# Swapping side chains in a nanobody against a Topoisomerase 6 subunit A/Spo11 TOPRIM domain

The target was a Topoisomerase 6 subunit A/Spo11 TOPRIM domain-containing protein.

Target sequence: MSLPVVILTDGDVYGEHIAMVIKSGSANAAHLRELTVPDAKWVGVWATDIEKYKLPTIPMTESDIKRCHDLKKDPRYQDGIWKKELEVFLKIKRKAELEAFSKYGLTNITDKYLPQKLELAKSL

Starting nanobody, numbered sequentially along the chain: EVQLVESGGGVVQPGGSLRLSCAASGFGFIIDIMYWYRQAAGIERELIARILSDGSTYYVDSVKGRFTISRDNSENTMYLQMNSLRAEDTGLYYCAALPRYPRYNVHMLYWGQGTLVTVSS

Nothing here was measured: every structure and every effect on binding is a computed prediction.

## 1. N105L and Y110R

The predicted verdict on N105L with Y110R was reduced binding relative to the starting design. In the binder's CDR3 loop, Asn105 had hydrogen-bonded to target Asp10, and Tyr110 had rested against target Val5. Leucine cannot make that side-chain bond, and arginine brings a charge to a nonpolar contact. Either could have hurt, but the variant had no reliable modelled placement to inspect.

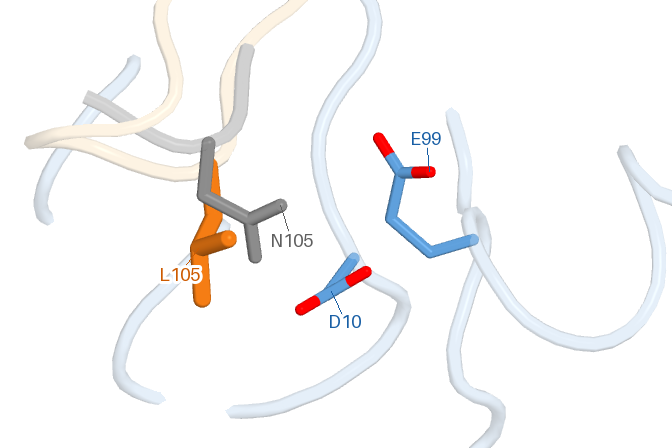
N105L beside target Asp10 and Glu99, with the old side chain gray, the new one orange and target residues blue. Dashes in these pictures mark polar contacts in a single prediction; only those that persist from model to model count as bonds in the text.

## 2. Y35F and Y101R

With Y35F and Y101R, the binder was expected to bind less strongly. In CDR1, Tyr35 had only grazed target Thr110 and Leu114, whereas Phe35 packed against both. In CDR3, Arg101 kept the tyrosine's contact with target Leu35, and the binder's Asn105 and Met108 gained packing. These contacts did not explain the loss, although a charged side chain may be a poorer partner for leucine than a ring.

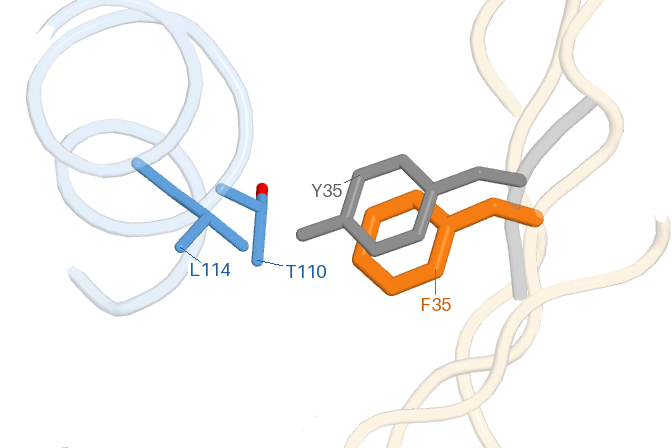
Y35F with target Thr110 and Leu114.

## 3. V106D and Y110V

The affinity of the V106D and Y110V variant was estimated to be far lower than that of the running best, still the starting design. The binder's Val106 had nestled against target Thr9, Ile18 and Ile22, and its Tyr110 against target Val5. No dependable binding mode emerged. Burying aspartate's charge among isoleucines was a plausible cost, though losing the ring at 110 may have contributed.

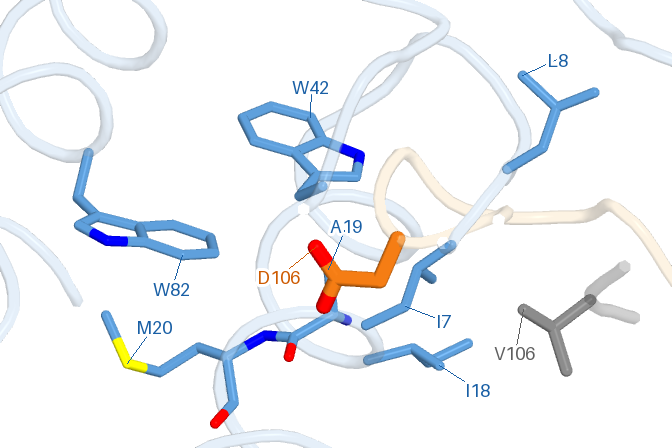
V106D laid onto the earlier design's pose, with target residues including Ile7, Leu8 and Ile18.

## 4. M108I and L109I

Together, M108I and L109I were predicted to be highly unfavorable for binding. In CDR3, Met108 had touched target Val5, Ile22 and Leu35, while Leu109 had paired its backbone with target Val6 and packed against Val6 and Leu118. The variant could not be placed with confidence. Isoleucine preserves hydrophobicity but branches next to the backbone, so shape was the likelier problem.

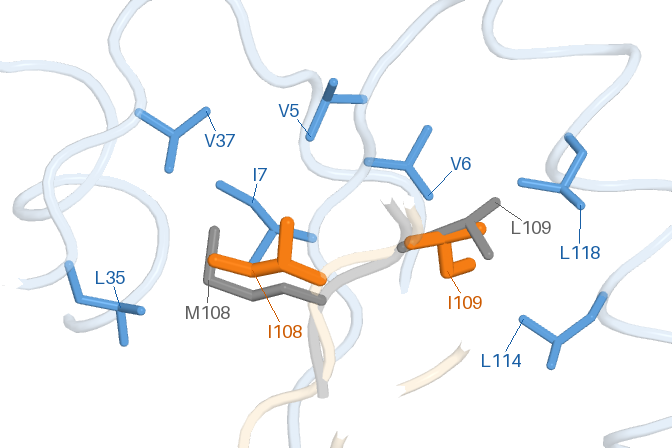
L109I and M108I with target residues including Val5, Val6, Leu35 and Leu118.

## 5. D32L and H107I

For D32L with H107I, the computed verdict was improved binding. In CDR1, Asp32 had lacked a steady partner, whereas the new leucine reached target Leu106. In CDR3, Ile107 kept the histidine's backbone hydrogen bond to target Leu8 and its packing on target Leu98, and added packing against Leu8 itself.

Both swaps set nonpolar side chains against leucines, which probably outweighed the contacts lost between binder Val106 and target Ile18 and between binder Met108 and target Val5. The pair was carried forward as the running best.

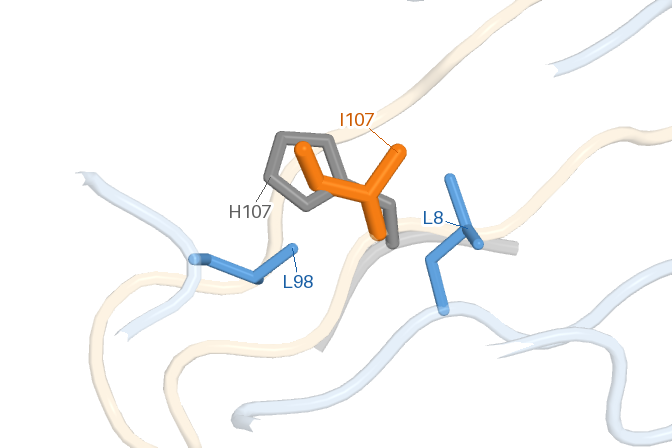
H107I with target Leu8 and Leu98.

## 6. I33L and Y101M

Given I33L and Y101M, the binder was predicted to hold the target far less strongly. In CDR1, Leu33 touched target Thr110 as isoleucine had, but in CDR3, Met101 lost the tyrosine's hold on target Leu35. Gains elsewhere, including a hydrogen bond from binder Tyr35 to the backbone of target Thr110, did not compensate. A flexible chain may have been a poor substitute for the ring, though the swap at 33 could also have mattered.

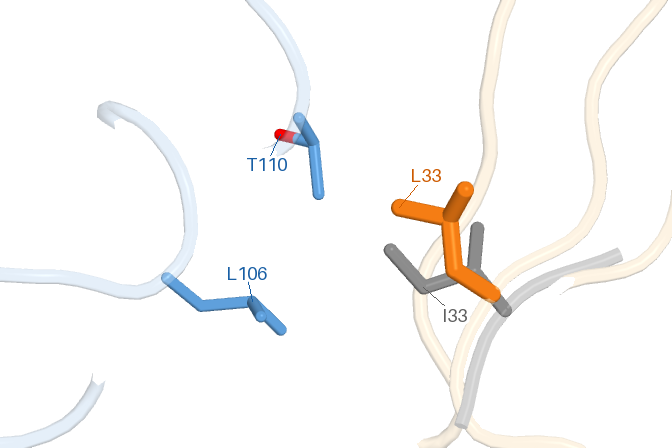
I33L with target Leu106 and Thr110.

## 7. I33V and Y104Q

The I33V and Y104Q variant had a higher estimated affinity than the running best. The binder's smaller Val33 still met target Thr110. Its Gln104 gave up the tyrosine's hydrogen bond to target Glu34 but kept the bond to the backbone of target His31 and the packing on target His31, Leu32 and Leu35.

Elsewhere, binder Tyr35 gained a bond to the backbone of target Thr110 and contact with Leu114. Binder Val106 traded target Thr9 for Ile18, and binder Met108 left target Ile22. The smaller side chains may have let the loops settle differently. Neither could be credited alone, and both joined the running best.

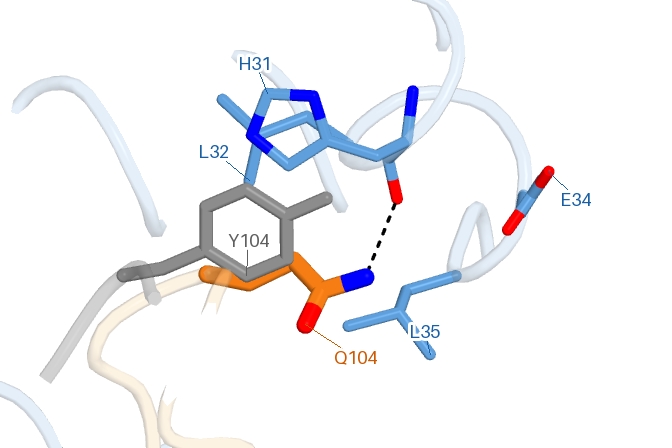
Y104Q with target His31, Leu32, Glu34 and Leu35.

## 8. R50W and M108V

R50W with M108V was modelled as very unfavorable for binding. In CDR2, Arg50 had formed a salt bridge with target Asp111, while in CDR3, Met108 had reached target Leu35. The variant's position on the target was uncertain. Tryptophan cannot supply the positive charge and valine lacks methionine's reach, so either could have been responsible.

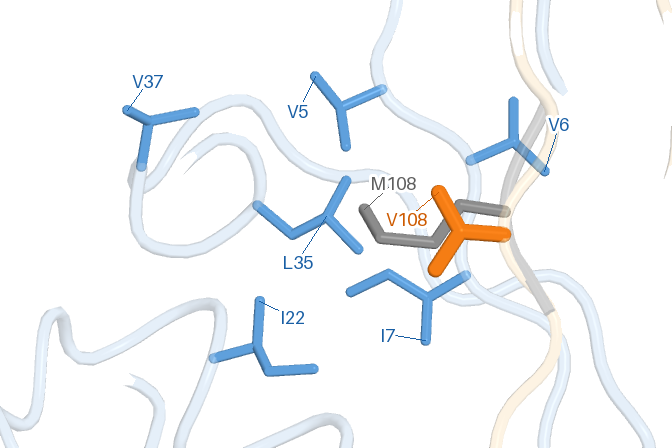
M108V with target residues including Val5, Ile22 and Leu35.

## 9. Q104L and V106P

The predicted verdict on Q104L with V106P was greatly reduced binding, and no trustworthy complex emerged. Leucine at binder position 104 removed the amide that had bonded to the backbone of target His31. Proline replaced the valine that had lain against target Ile18 and Ile22, and its rigid ring may have distorted CDR3 just before the stretch that paired with a target strand.

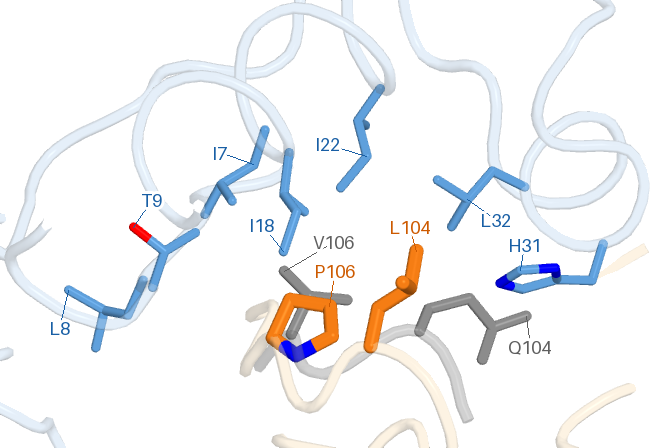
V106P and Q104L with target residues including Ile18, Ile22 and His31.

## 10. R50E and Y101I

Carrying R50E and Y101I, the binder was expected to bind much more weakly. Glutamate put a negative charge where binder Arg50 had paired with target Asp111, and isoleucine removed the ring that had met target Leu35. Repulsion between the acids was a reasonable guess, but there was no reliable structure to check it against.

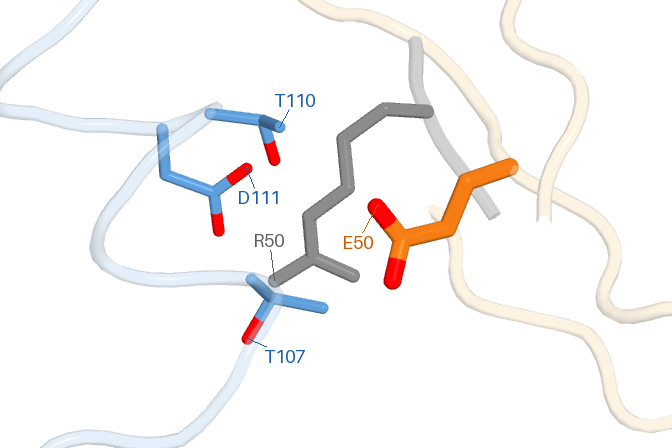
R50E with target Thr107, Thr110 and Asp111.

## 11. V106M and M108Y

The estimated affinity of the V106M and M108Y variant fell far below that of the running best. Binder Val106 had fitted against Ile18 and Ile22 on a target helix, and binder Met108 against target Leu35. Both replacements were larger, and the variant found no convincing placement, suggesting that this nonpolar surface had little spare room.

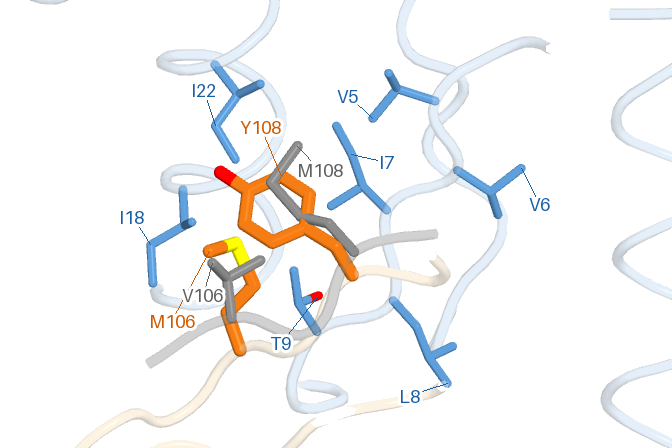
V106M and M108Y with target residues including Val5, Ile7, Ile18 and Ile22.

## 12. V33L and Y101D

V33L with Y101D was computed to be strongly unfavorable for binding. The binder's Val33 had contacted target Thr110, and its Tyr101 target Leu35; the new contacts could not be assigned reliably. A short, charged aspartate seemed ill suited to covering a leucine. However, Leu33 had again appeared in a large loss alongside a swap at 101, so the causes remained entangled.

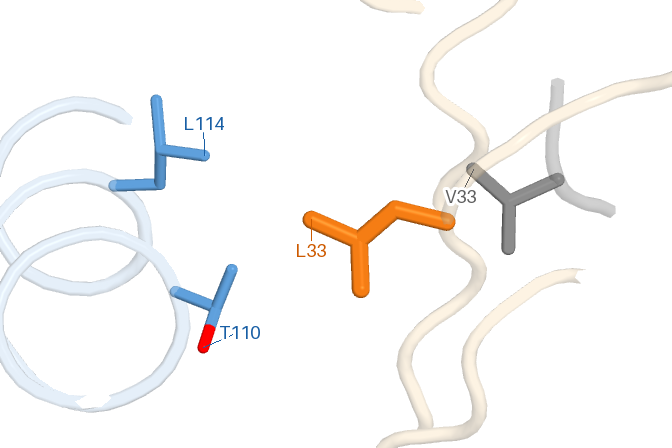
V33L with target Thr110 and Leu114.

## 13. Q104Y and Y110W

For Q104Y with Y110W, the modelled verdict was reduced binding. The binder's restored Tyr104 made the same contacts as glutamine, and Trp110 kept target Val5 while adding Val37. Other packing appeared too, but binder Tyr35 lost its bond to target Thr110 and its contact with Leu114, and binder Met108 lost target Leu35. The larger rings may have shifted their neighbors unhelpfully.

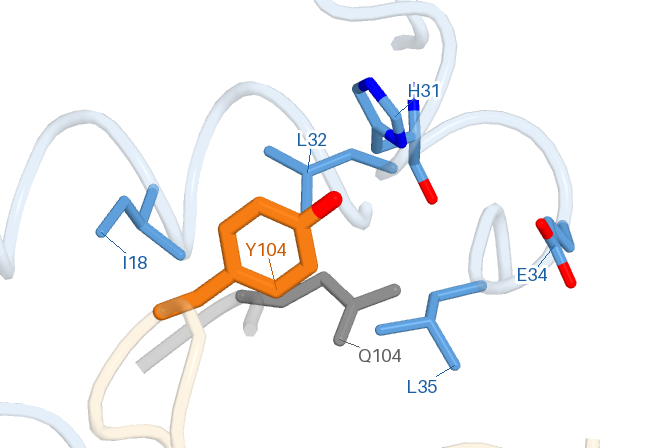
Q104Y with target Ile18, His31, Leu32, Glu34 and Leu35.

## 14. S53K and Y101F

With S53K and Y101F, the binder was predicted to bind more strongly. Its Phe101 stayed against target Leu35, suggesting that the ring sufficed without the hydroxyl. In CDR2, neither Ser53 nor Lys53 made lasting contact with the target. Binder Tyr35 lost its links to target Thr110 and Leu114 here too, so those appeared dispensable. The contacts did not account for the gain or show which swap produced it. Both entered the running best.

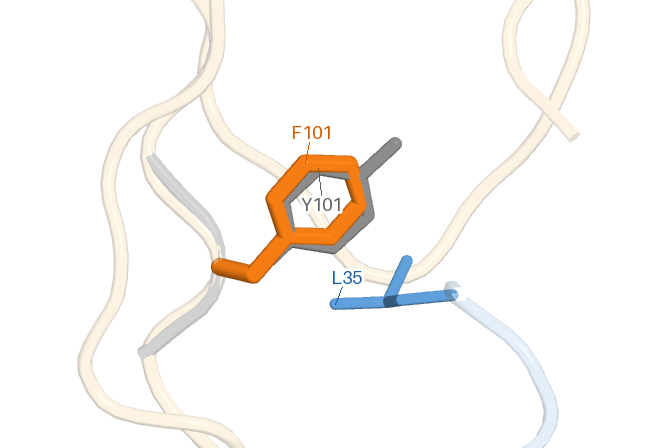
Y101F with target Leu35.

## 15. R100K and L109E

The R100K and L109E variant's affinity was estimated to be much lower than that of the running best. In CDR3, Arg100 had formed a salt bridge with target Glu99, which the shorter lysine scarcely reached. Glu109 kept the backbone bond to target Val6 but lost leucine's packing on target Val6, Leu114 and Leu118. Framework Trp111 also lost its bond to the backbone of target Pro4. Backbone pairing apparently could not make up for the missing side-chain interactions.

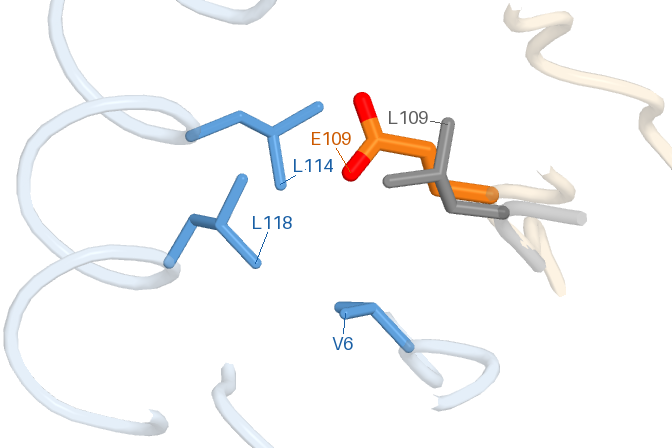
L109E with target Val6, Leu114 and Leu118.

## 16. R100Y and L109I

R100Y with L109I was predicted to be very unfavorable for binding. The binder's Tyr100 found no steady partner in place of the salt bridge to target Glu99, while Ile109 kept all of leucine's contacts. The lost bridge was the visible suspect, but Ile109 had also featured in the large loss of variant 4, so a subtler misfit remained possible.

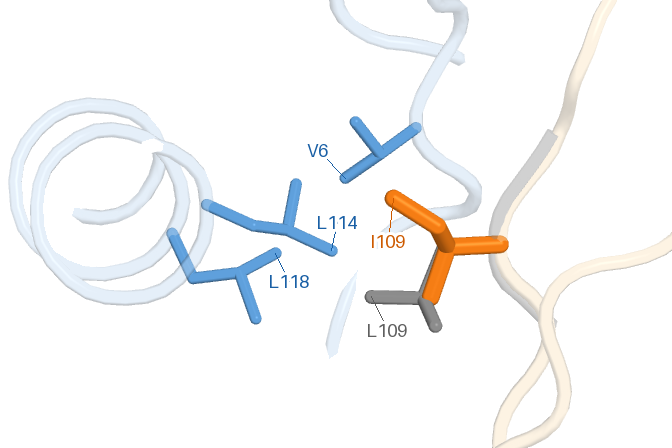
L109I with target Val6, Leu114 and Leu118.

## 17. Q104L and V106L

The computed verdict on Q104L with V106L was reduced binding. Binder Leu104 still touched target His31 and Leu32 but lost the hydrogen bond to His31 and the contact with target Leu35, which binder Met108 also left. Leucine at binder position 106 kept valine's partners, target Ile18 and Ile22. The contacts pointed toward position 104, without excluding a cost from extra bulk at 106.

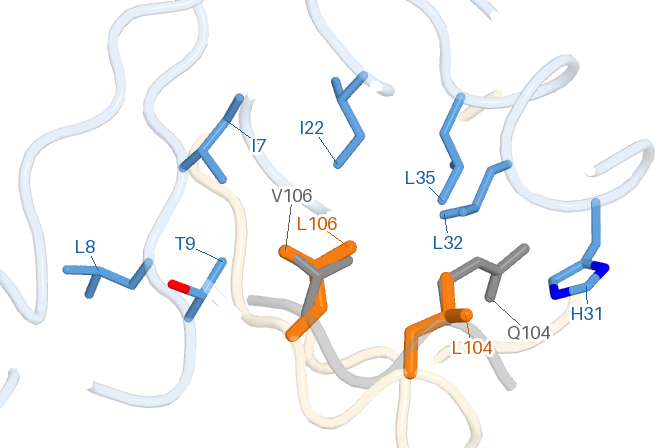
V106L and Q104L with target residues including Ile22, His31, Leu32 and Leu35.

## 18. R50Y and I107L

After R50Y and I107L, the binder was expected to bind far less strongly. Its Tyr50 packed against target Thr110 and hydrogen-bonded to Asp111, replacing the salt bridge with a neutral interaction. Its Leu107 kept the backbone bond to target Leu8 and contact with target Leu98, but no longer packed against Leu8. Some packing was gained elsewhere, while the binder's own Leu98 left target Leu114 and its Met108 left target Leu35. Both lost charge and altered shape may have contributed.

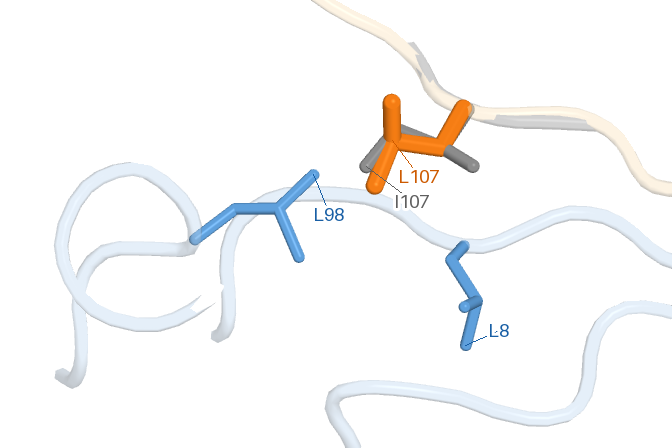
I107L with target Leu8 and Leu98.

## What the target wants from a binder

The overall best was variant 14, which carried D32L, I33V, S53K, Y101F, Y104Q and H107I and was predicted to bind far better than the starting nanobody, with a confidently modelled interface.

Final sequence: EVQLVESGGGVVQPGGSLRLSCAASGFGFIILVMYWYRQAAGIERELIARILKDGSTYYVDSVKGRFTISRDNSENTMYLQMNSLRAEDTGLYYCAALPRFPRQNVIMLYWGQGTLVTVSS

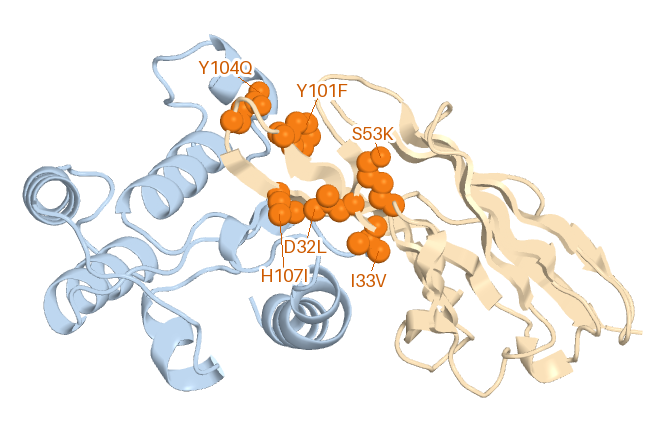
The whole final complex, with the target pale blue, the binder pale orange and side chains that differ from the start as orange spheres.

The predictions favored a CDR3 whose backbone paired with target Leu8 and Val6 through positions 107 and 109, supported by nonpolar side chains of particular shapes: valine at 106, isoleucine at 107, methionine at 108 and leucine at 109. Against target His31 to Leu35, they favored phenylalanine at 101 and a hydrogen-bonding glutamine at 104. In CDR1, they favored leucine at 32 and a compact valine at 33, facing target Leu106 and Thr110. The best design also kept the salt bridges from binder Arg50 and Arg100 to target Asp111 and Glu99, along with binder Asn105 on target Asp10 and binder Tyr110 on target Val5.

Because swaps came in pairs, each preference was an inference. With that caution, the predictions argued against replacing either arginine, putting charge at binder positions 101, 106, 109 or 110, using leucine at 33 or 104, and changing the size or branching of the side chains at 106, 108 and 109.